# Fitting an antibody to a helix-turn-helix regulator

The starting design is an antibody Fv that lies across helices and loops of its target, a helix-turn-helix transcriptional regulator from Eubacteriales. No binder here has been made or assayed; all structures and binding effects are predictions.

Target sequence: MFPHIRSLREDRDLTQQQLADYLHISQATYSRYENGEMNIPNLTLKRLALFYNVSIDYLLEEEEDKT

Starting design: VH: EVKLEESGGGLVQPGGSMKLSCATSGFTLSDYWIDWVRQSPEKGLEWVAEILDESLKYATYYAESVKGRFTISRDDSKRRVYLQMNTLRAEDTGIYYCTGQEPNEPYFLYWGQGTLVTVSA VL: DVVMTQTPLSLPVSLGNQASISCRSSQSLEFEGVDTYLHWYLQKPGQSPKLLIYKVSNRFSGVPDRFSGSGSGTDFTLKISRVEAEDLGVYFCSQGTLFPETFGSGTKLEIK

Predicted complex (target, then binder):
Amino acid sequence: MFPHIRSLREDRDLTQQQLADYLHISQATYSRYENGEMNIPNLTLKRLALFYNVSIDYLLEEEEDKT
Amino acid sequence: EVKLEESGGGLVQPGGSMKLSCATSGFTLSDYWIDWVRQSPEKGLEWVAEILDESLKYATYYAESVKGRFTISRDDSKRRVYLQMNTLRAEDTGIYYCTGQEPNEPYFLYWGQGTLVTVSA
Amino acid sequence: DVVMTQTPLSLPVSLGNQASISCRSSQSLEFEGVDTYLHWYLQKPGQSPKLLIYKVSNRFSGVPDRFSGSGSGTDFTLKISRVEAEDLGVYFCSQGTLFPETFGSGTKLEIK
């Protein structure tokens, strides 16, 4: 689960389809990446890091549940 | 004529430190991703660290086995890449290769000759 | 990490015969919108590894056409149609599709 990938998209008011278009993939595939249902390819991570101007480590940080 | 030449290897005790250097020529270093890959009889070829090109802000990545102990860096004006290795362990023993990748082409296109690092009591 | 399993680990072959080396990944290397970064390297005795085949089937510059690569998904093959003495060494597959890049354990090609 990659909460920063989701929050980066939502904070910029972007749809999953818009990210899928940027990455040249289907929206269904993008949704699986964002939800942690598939491994994200090496180059896809680097493209997202460039797009958002963040590190790959930040993209891959998993949410720690806090109550 | 692309060349990568590693130096700085040798014998070191566990817990010690060592800095490897990679001299590069024949390409514009600032446009390339540079990786360190090591080779040992026990583990074969193992990716160690990567530093990306200028367009990706020279971001760095490390294998889990070396994270926190090793630091990759580059000095494009001197055409050199470095690997600072701290808190060395016996399992870090091997031949260390400096390698080059073109951006967005993750395969090890250029290889140096390697430098031997031996971590032994 | 993606585990790359090579078979065989040792491959004795007579000169002029065909050799075939298998590489299997622990998960699919095919992803929508990206190339399959499955590669082959040769390390001759006393040398560093050198690129032979990149992205499954593309021969690197200067590599003879007796070398060919093929495969998809998790199953990949390097074929040498007529083994020559200079082909001796250890062949490694690797993948760069998923982070981190990983290598197979190697296949040592030996002349009978």

Numbering is sequential along each chain, not by an antibody scheme.

Heavy-chain Trp33, Glu50 and Leu52 surround the target's helical Lys46, with Glu50 forming a salt bridge. Further along that helix, heavy-chain Leu56 meets target Leu50. The light-chain CDR-L1 loop reaches target Ile25, Ser26, Thr29, Met38 and Pro41, while the CDR-L3 backbone hydrogen-bonds to target Asn42. Both chains cover target Leu43.

Each variant is built on and compared with the template, the best design so far.

## 1. Heavy-chain 50, light-chain 31

How is predicted binding affected by heavy-chain Glu50Asp/light-chain Phe31Glu?

Result: Very negatively. In the template, Glu50 pairs with target Lys46, and Phe31 rests on target Met38 and Pro41. The variant has no reliable modelled placement, so its contacts cannot be read. Putting a charge against nonpolar side chains may be costly, but the two changes are not separated.

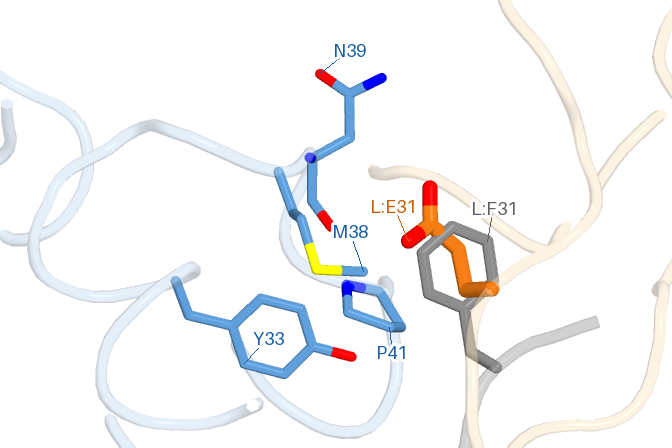
Light-chain Phe31Glu near target Met38, Asn39 and Pro41, with the old side chain gray, the new one orange and target residues blue. The close-ups each come from a single predicted structure, whose polar contacts are dashed; the discussion ignores those that don't recur across predictions.

## 2. Light-chain 31 and 37

Briefly: light-chain Phe31Tyr/Tyr37Phe and predicted binding?

Result: The pair improves it and joins the template. Tyr31 keeps target Met38 and Pro41 and adds Asn39, while Phe37 still covers target Leu43. A hydroxyl plausibly suits the polar asparagine, and a bare ring the leucine, though either change could be responsible.

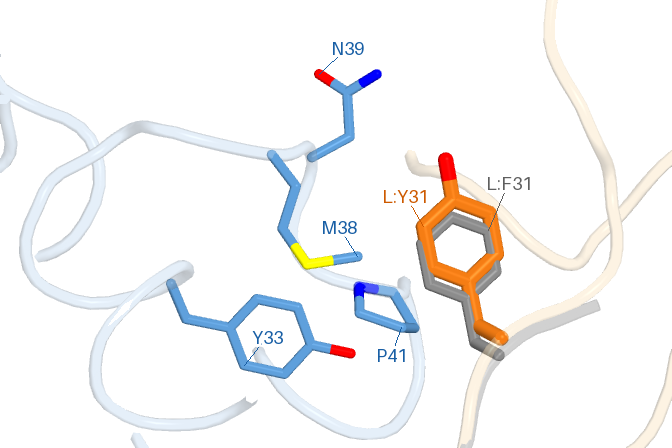
Light-chain Phe31Tyr near target Met38, Asn39 and Pro41.

## 3. Light-chain 31

In your opinion, does light-chain Tyr31Glu push predicted affinity up or down?

Result: Down. Glu31 retains target Pro41 but lets go of Met38 and Asn39. Since this change stands alone, it suggests that the patch prefers a broad ring to a flexible, charged side chain.

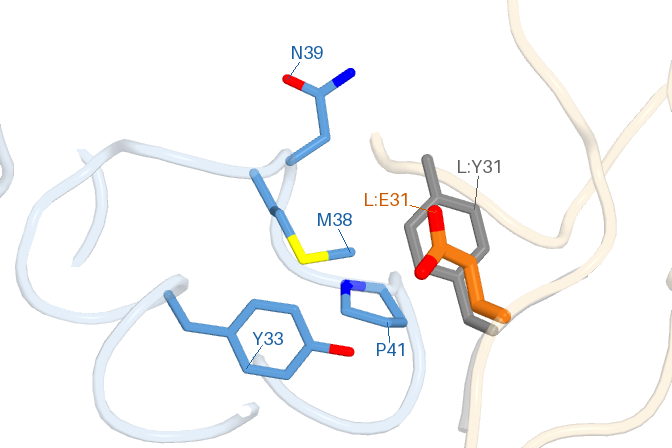
Light-chain Tyr31Glu near target Met38, Asn39 and Pro41.

## 4. Heavy-chain 103, light-chain 31 and 60

With heavy-chain Pro103Gln and light-chain Tyr31Glu/Phe60Ala, is the binder predicted to become less sticky toward the target?

Result: Yes, less sticky. Glu31 again holds only target Pro41. Positions 103 in CDR-H3 and 60 in CDR-L2 make no lasting target contact before or after, so the glutamate is the likeliest cause.

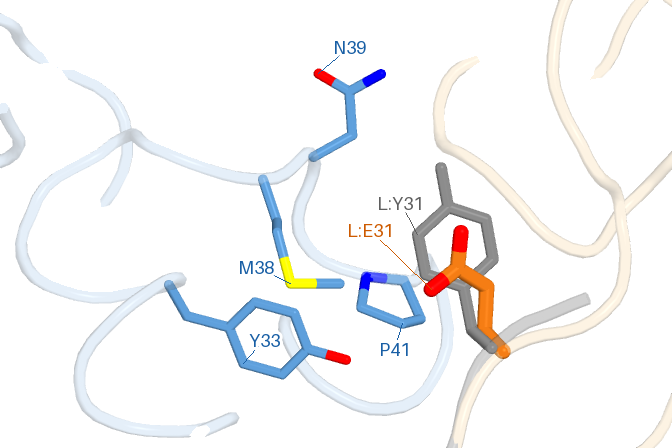
Light-chain Tyr31Glu beside target Tyr33, Met38, Asn39 and Pro41.

## 5. Heavy-chain 104, light-chain 32

Is predicted binding improved by heavy-chain Asn104Ala/light-chain Glu32Ile?

Result: It appears not; it worsens greatly, and the complex cannot be modelled with confidence. In the template, Asn104 only grazes target Leu43, whereas Glu32 leans on target Ile25 and hydrogen-bonds to Thr29 and the Ser26 backbone. An isoleucine side chain cannot form those bonds, making it the stronger suspect.

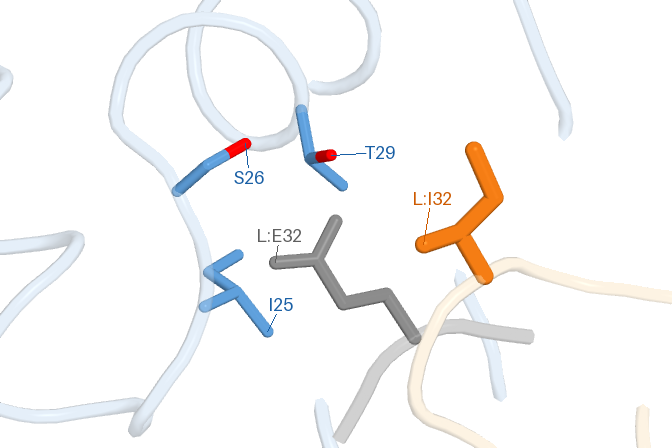
Light-chain Glu32Ile near target Ile25, Ser26 and Thr29.

## 6. Heavy-chain 52, light-chain 32

How is modelled binding affected by heavy-chain Leu52Tyr/light-chain Glu32Asp?

Result: Very negatively. Tyr52 lies against target Lys46, as leucine does. Asp32 keeps the hydrogen bond to target Thr29 but loses Ile25 and the Ser26 backbone. Aspartate has the same charge with one carbon less, so reach may matter here, although Tyr52 could share the blame.

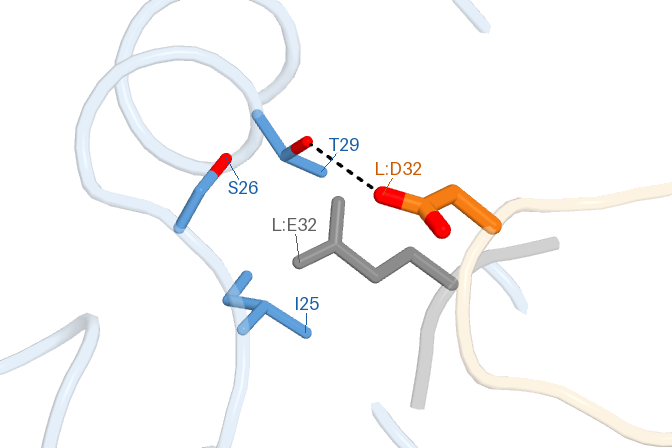
Light-chain Glu32Asp near target Ile25, Ser26 and Thr29.

## 7. Heavy-chain 56

Briefly: heavy-chain Leu56Tyr and expected binding?

Result: It improves, and Tyr56 enters the template. Leucine at this CDR-H2 position touches only target Leu50, while tyrosine spans Leu50 and Lys46, one helical turn apart. The ring probably covers the nonpolar stem of the lysine. Heavy-chain Lys57 also settles against target Leu50, and light-chain Tyr31 gains a hydrogen bond to target Asn39.

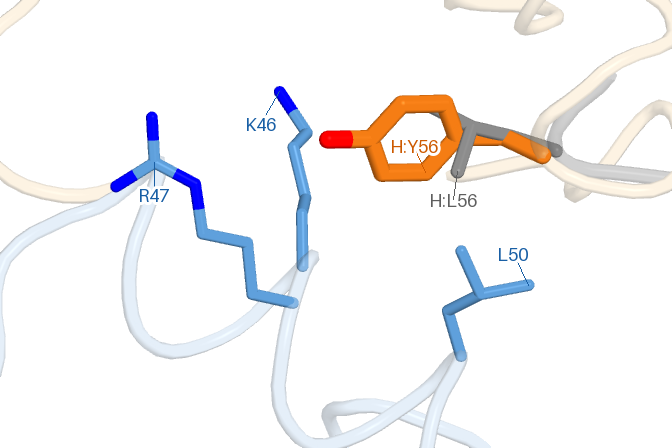
Heavy-chain Leu56Tyr near target Lys46, Arg47 and Leu50.

## 8. Light-chain 31 and 33

Would you expect light-chain Tyr31Phe/Gly33Phe to push affinity up or down?

Result: Neither direction, the prediction suggests, so the template stands. Phe31 keeps its packing but cannot hydrogen-bond to target Asn39. Where Gly33 only brushes the target, Phe33 covers Ile25 and Ser26, and light-chain Glu32 loses its hold on Ile25 and the Ser26 backbone. The new ring seems to trade one set of contacts for another.

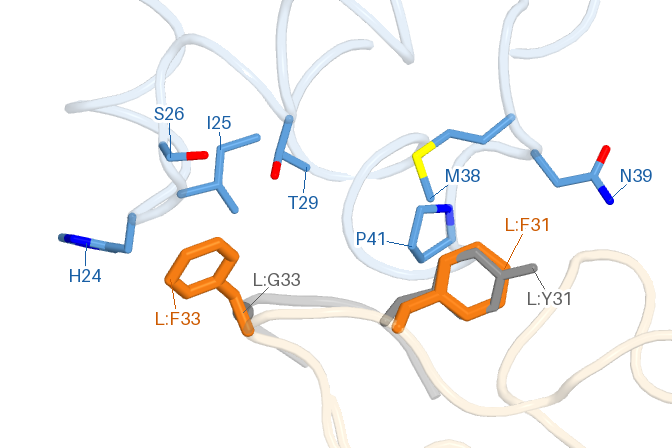
Light-chain Tyr31Phe/Gly33Phe near target Ile25, Ser26, Met38, Asn39 and Pro41.

## 9. Light-chain 99

With light-chain Phe99Leu, does the modelled binder become less sticky?

Result: No, about equally sticky, and the change is not kept here. Leu99 in CDR-L3 maintains the contact with target Asn42 and adds Ile56, while light-chain Tyr31 loses its hydrogen bond to target Asn39. A ring appears unnecessary at position 99.

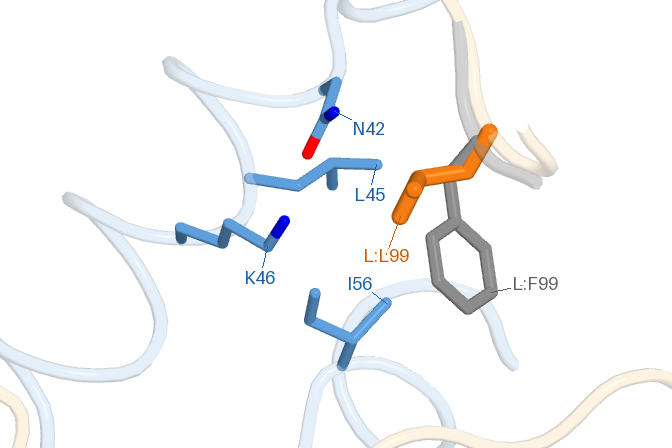
Light-chain Phe99Leu near target Asn42 and Ile56.

## 10. Heavy-chain 57, light-chain 32 and 98

Is computed binding improved by heavy-chain Lys57Phe and light-chain Glu32Arg/Leu98Ile?

Result: It appears not; it becomes far worse. Phe57 preserves the contact with target Leu50, and Ile98, like leucine, only skims the target around Asn39. Arg32, however, forfeits the hydrogen bonds to target Ser26 and Thr29 and scarcely reaches Ile25. Replacing a hydrogen-bond acceptor with a bulky, positive donor is the likeliest problem, though it is not isolated.

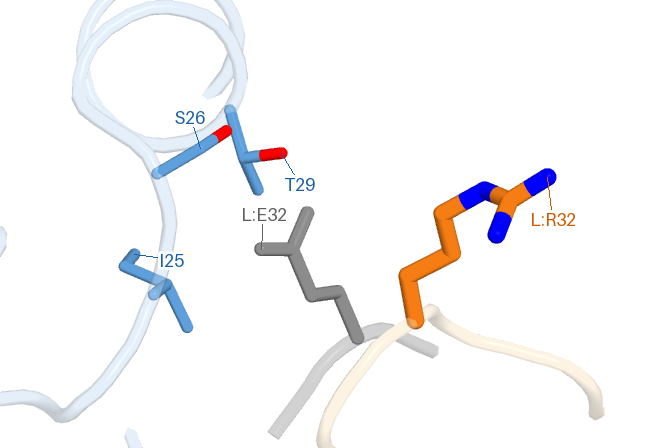
Light-chain Glu32Arg near target Ile25, Ser26 and Thr29.

## 11. Heavy-chain 50 and 56

How is predicted binding affected by heavy-chain Glu50Met/Tyr56Arg?

Result: Very negatively. Met50 touches target Lys46 but cannot form the salt bridge, and Arg56 keeps only target Leu50. Heavy-chain Leu52 and Lys57 lose their packing too. Removing a negative charge while adding a positive one probably suits this lysine-bearing helix poorly.

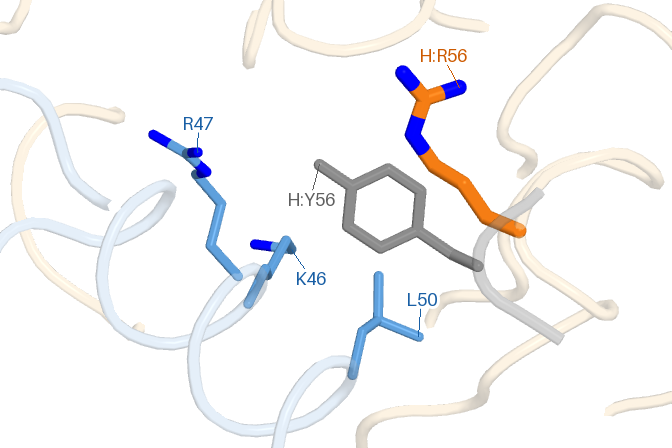
Heavy-chain Tyr56Arg near target Lys46, Arg47 and Leu50.

## 12. Heavy-chain 33 and 52, light-chain 98

Briefly: heavy-chain Trp33Lys/Leu52Tyr with light-chain Leu98Arg, and modelled binding?

Result: The combination impairs it. Trp33 in CDR-H1 covers target Leu43 and Lys46, but Lys33 holds neither. Tyr52 adds a hydrogen bond to target Lys46, and Arg98 meets target Asn39 as light-chain Tyr31 leaves Met38 and Asn39. Losing the large tryptophan surface may outweigh the gains.

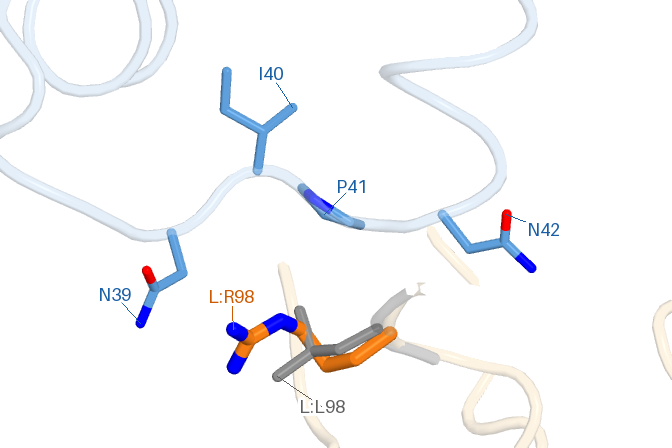
Light-chain Leu98Arg near target Asn39, Ile40, Pro41 and Asn42.

## 13. Heavy-chain 52, light-chain 33 and 96

Do you think heavy-chain Leu52Tyr with light-chain Gly33Tyr/Gly96Ile moves predicted affinity up or down?

Result: Down. Tyr52 again hydrogen-bonds to target Lys46, and Ile96 keeps the backbone bond to target Asn42. Tyr33 takes over target Ile25 and the Ser26 backbone from light-chain Glu32, while light-chain Tyr31 loses target Met38. A similar takeover is tolerated in variant 8, so the contacts do not clearly explain the decline.

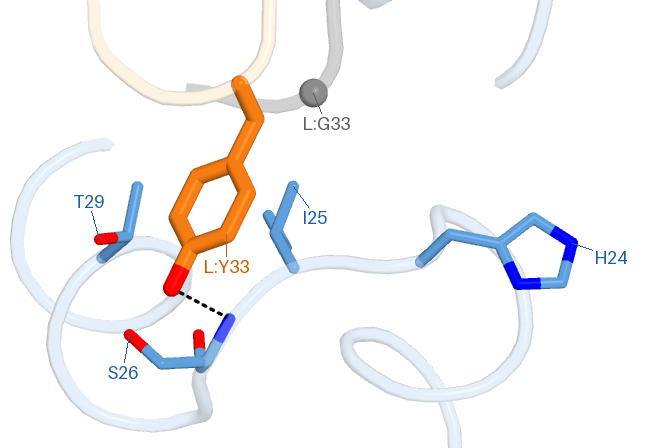
Light-chain Gly33Tyr near target Ile25, Ser26 and Thr29.

## 14. Heavy-chain 50, light-chain 98 and 99

With heavy-chain Glu50Asp and light-chain Leu98Tyr/Phe99Leu, is the binder predicted to become less sticky?

Result: No, it becomes stickier, and all three changes join the template. Asp50 preserves the salt bridge to target Lys46. Tyr98 lies along the target's Asn39, Ile40 and Pro41 loop, which leucine only skims, and Leu99 adds target Ile56. Heavy-chain Tyr61 shifts from target Lys46 to Asp57, and light-chain Tyr31 gives up target Met38 and its Asn39 hydrogen bond.

Leu99 alone makes little difference, so the broader coverage by Tyr98 is a plausible but unproven source of the gain. Asp50 is evidently acceptable here, which points toward Glu31 as the trouble in variant 1.

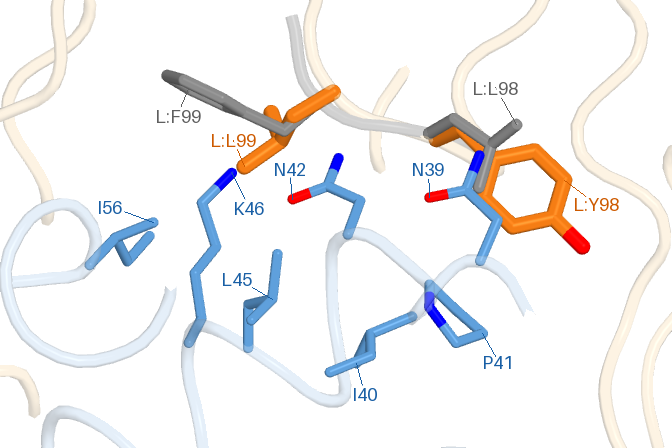
Light-chain Leu98Tyr/Phe99Leu near target Asn39, Ile40, Pro41, Asn42 and Ile56.

## 15. Light-chain 99

Is the binder's predicted affinity improved by light-chain Leu99His?

Result: It appears not; it falls sharply. His99 keeps target Asn42 but loses Ile56, and heavy-chain Tyr61 slips off target Asp57. Phenylalanine serves well without touching Ile56, so the likelier problem is the polarity of histidine in a spot suited to nonpolar groups.

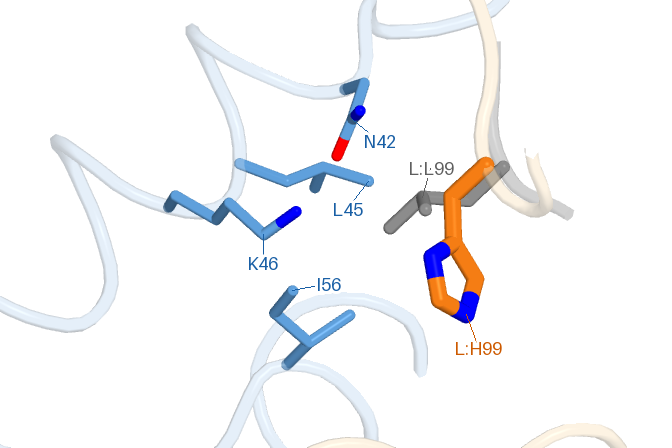
Light-chain Leu99His near target Asn42 and Ile56.

## 16. Heavy-chain 106

How is expected binding affected by heavy-chain Pro106Leu?

Result: Negatively. Leu106 keeps target Leu43 and even adds Asn42, so the contacts do not account for the loss. Proline restricts its backbone and may hold CDR-H3 in a useful shape.

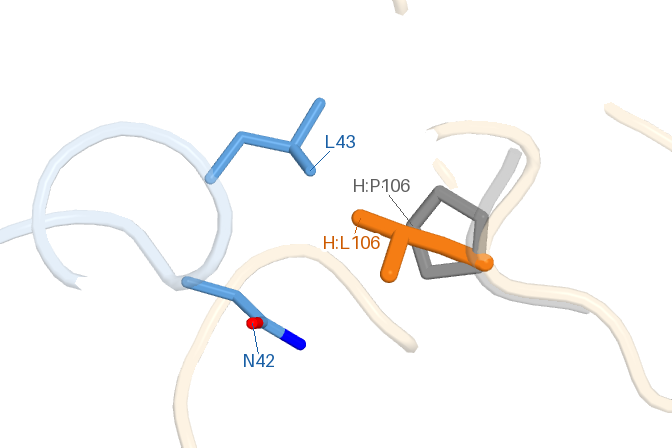
Heavy-chain Pro106Leu near target Asn42 and Leu43.

## 17. Heavy-chain 33 and 56, light-chain 98

Briefly: heavy-chain Trp33Ile/Tyr56Leu with light-chain Tyr98Leu, and predicted binding?

Result: Together they impair it. Ile33 leaves target Leu43 and hardly reaches Lys46, Leu56 loses target Leu50, and Leu98 holds only target Asn39. The salt bridges from heavy-chain Asp50 and Lys67 to target Lys46 and Asp57 also vanish, despite some new CDR-L1 contacts. The smaller side chains probably cover too little surface, though their individual costs are unknown.

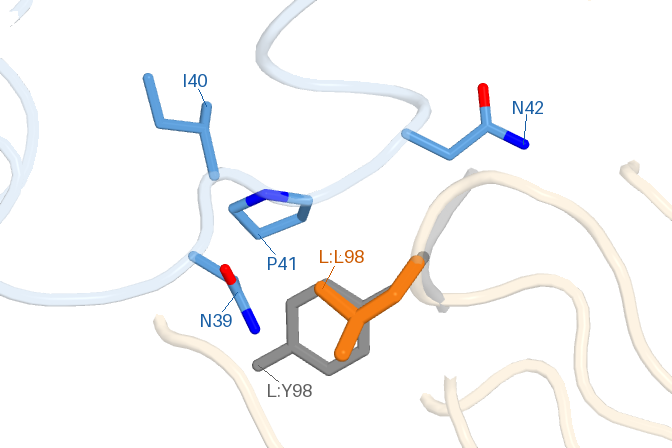
Light-chain Tyr98Leu near target Asn39, Ile40 and Pro41.

## What this target wants

The best design is variant 14, carrying heavy-chain Glu50Asp/Leu56Tyr and light-chain Phe31Tyr/Tyr37Phe/Leu98Tyr/Phe99Leu. Its interface is confidently modelled, and it is predicted to bind far better than the start.

Final design: VH: EVKLEESGGGLVQPGGSMKLSCATSGFTLSDYWIDWVRQSPEKGLEWVADILDESYKYATYYAESVKGRFTISRDDSKRRVYLQMNTLRAEDTGIYYCTGQEPNEPYFLYWGQGTLVTVSA VL: DVVMTQTPLSLPVSLGNQASISCRSSQSLEYEGVDTFLHWYLQKPGQSPKLLIYKVSNRFSGVPDRFSGSGSGTDFTLKISRVEAEDLGVYFCSQGTYLPETFGSGTKLEIK

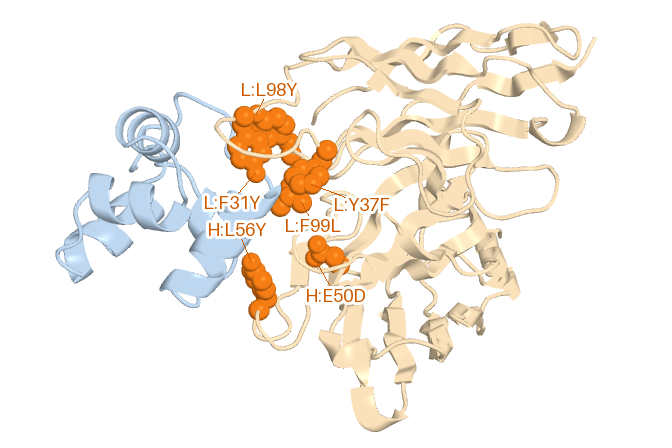
The final complex, with the target pale blue, the binder pale orange and side chains that differ from the start as orange spheres.

Around target Lys46, the predictions favor an acid at heavy-chain 50, flanked by Trp33, Leu52 and a Tyr56 that also reaches target Leu50. Target Leu43 takes nonpolar cover from heavy-chain Trp33 and Pro106 and light-chain Phe37. Heavy-chain framework residues Tyr61 and Lys67 extend the interface to target Ile56 and Asp57.

On the light chain, they favor rings at 31 and 98 against the target's Pro41 loop, and glutamate at 32 to hydrogen-bond with target Ser26 and Thr29. Position 99 suits leucine or phenylalanine, beside the backbone bonds from 96 and 97 to target Asn42.

Single changes argue against glutamate at light-chain 31, histidine at light-chain 99 and leucine at heavy-chain 106. Combined changes suggest, less firmly, that a designer should avoid replacing light-chain Glu32 or heavy-chain Trp33, introducing tyrosine at heavy-chain 52, or making the surroundings of target Lys46 more positive.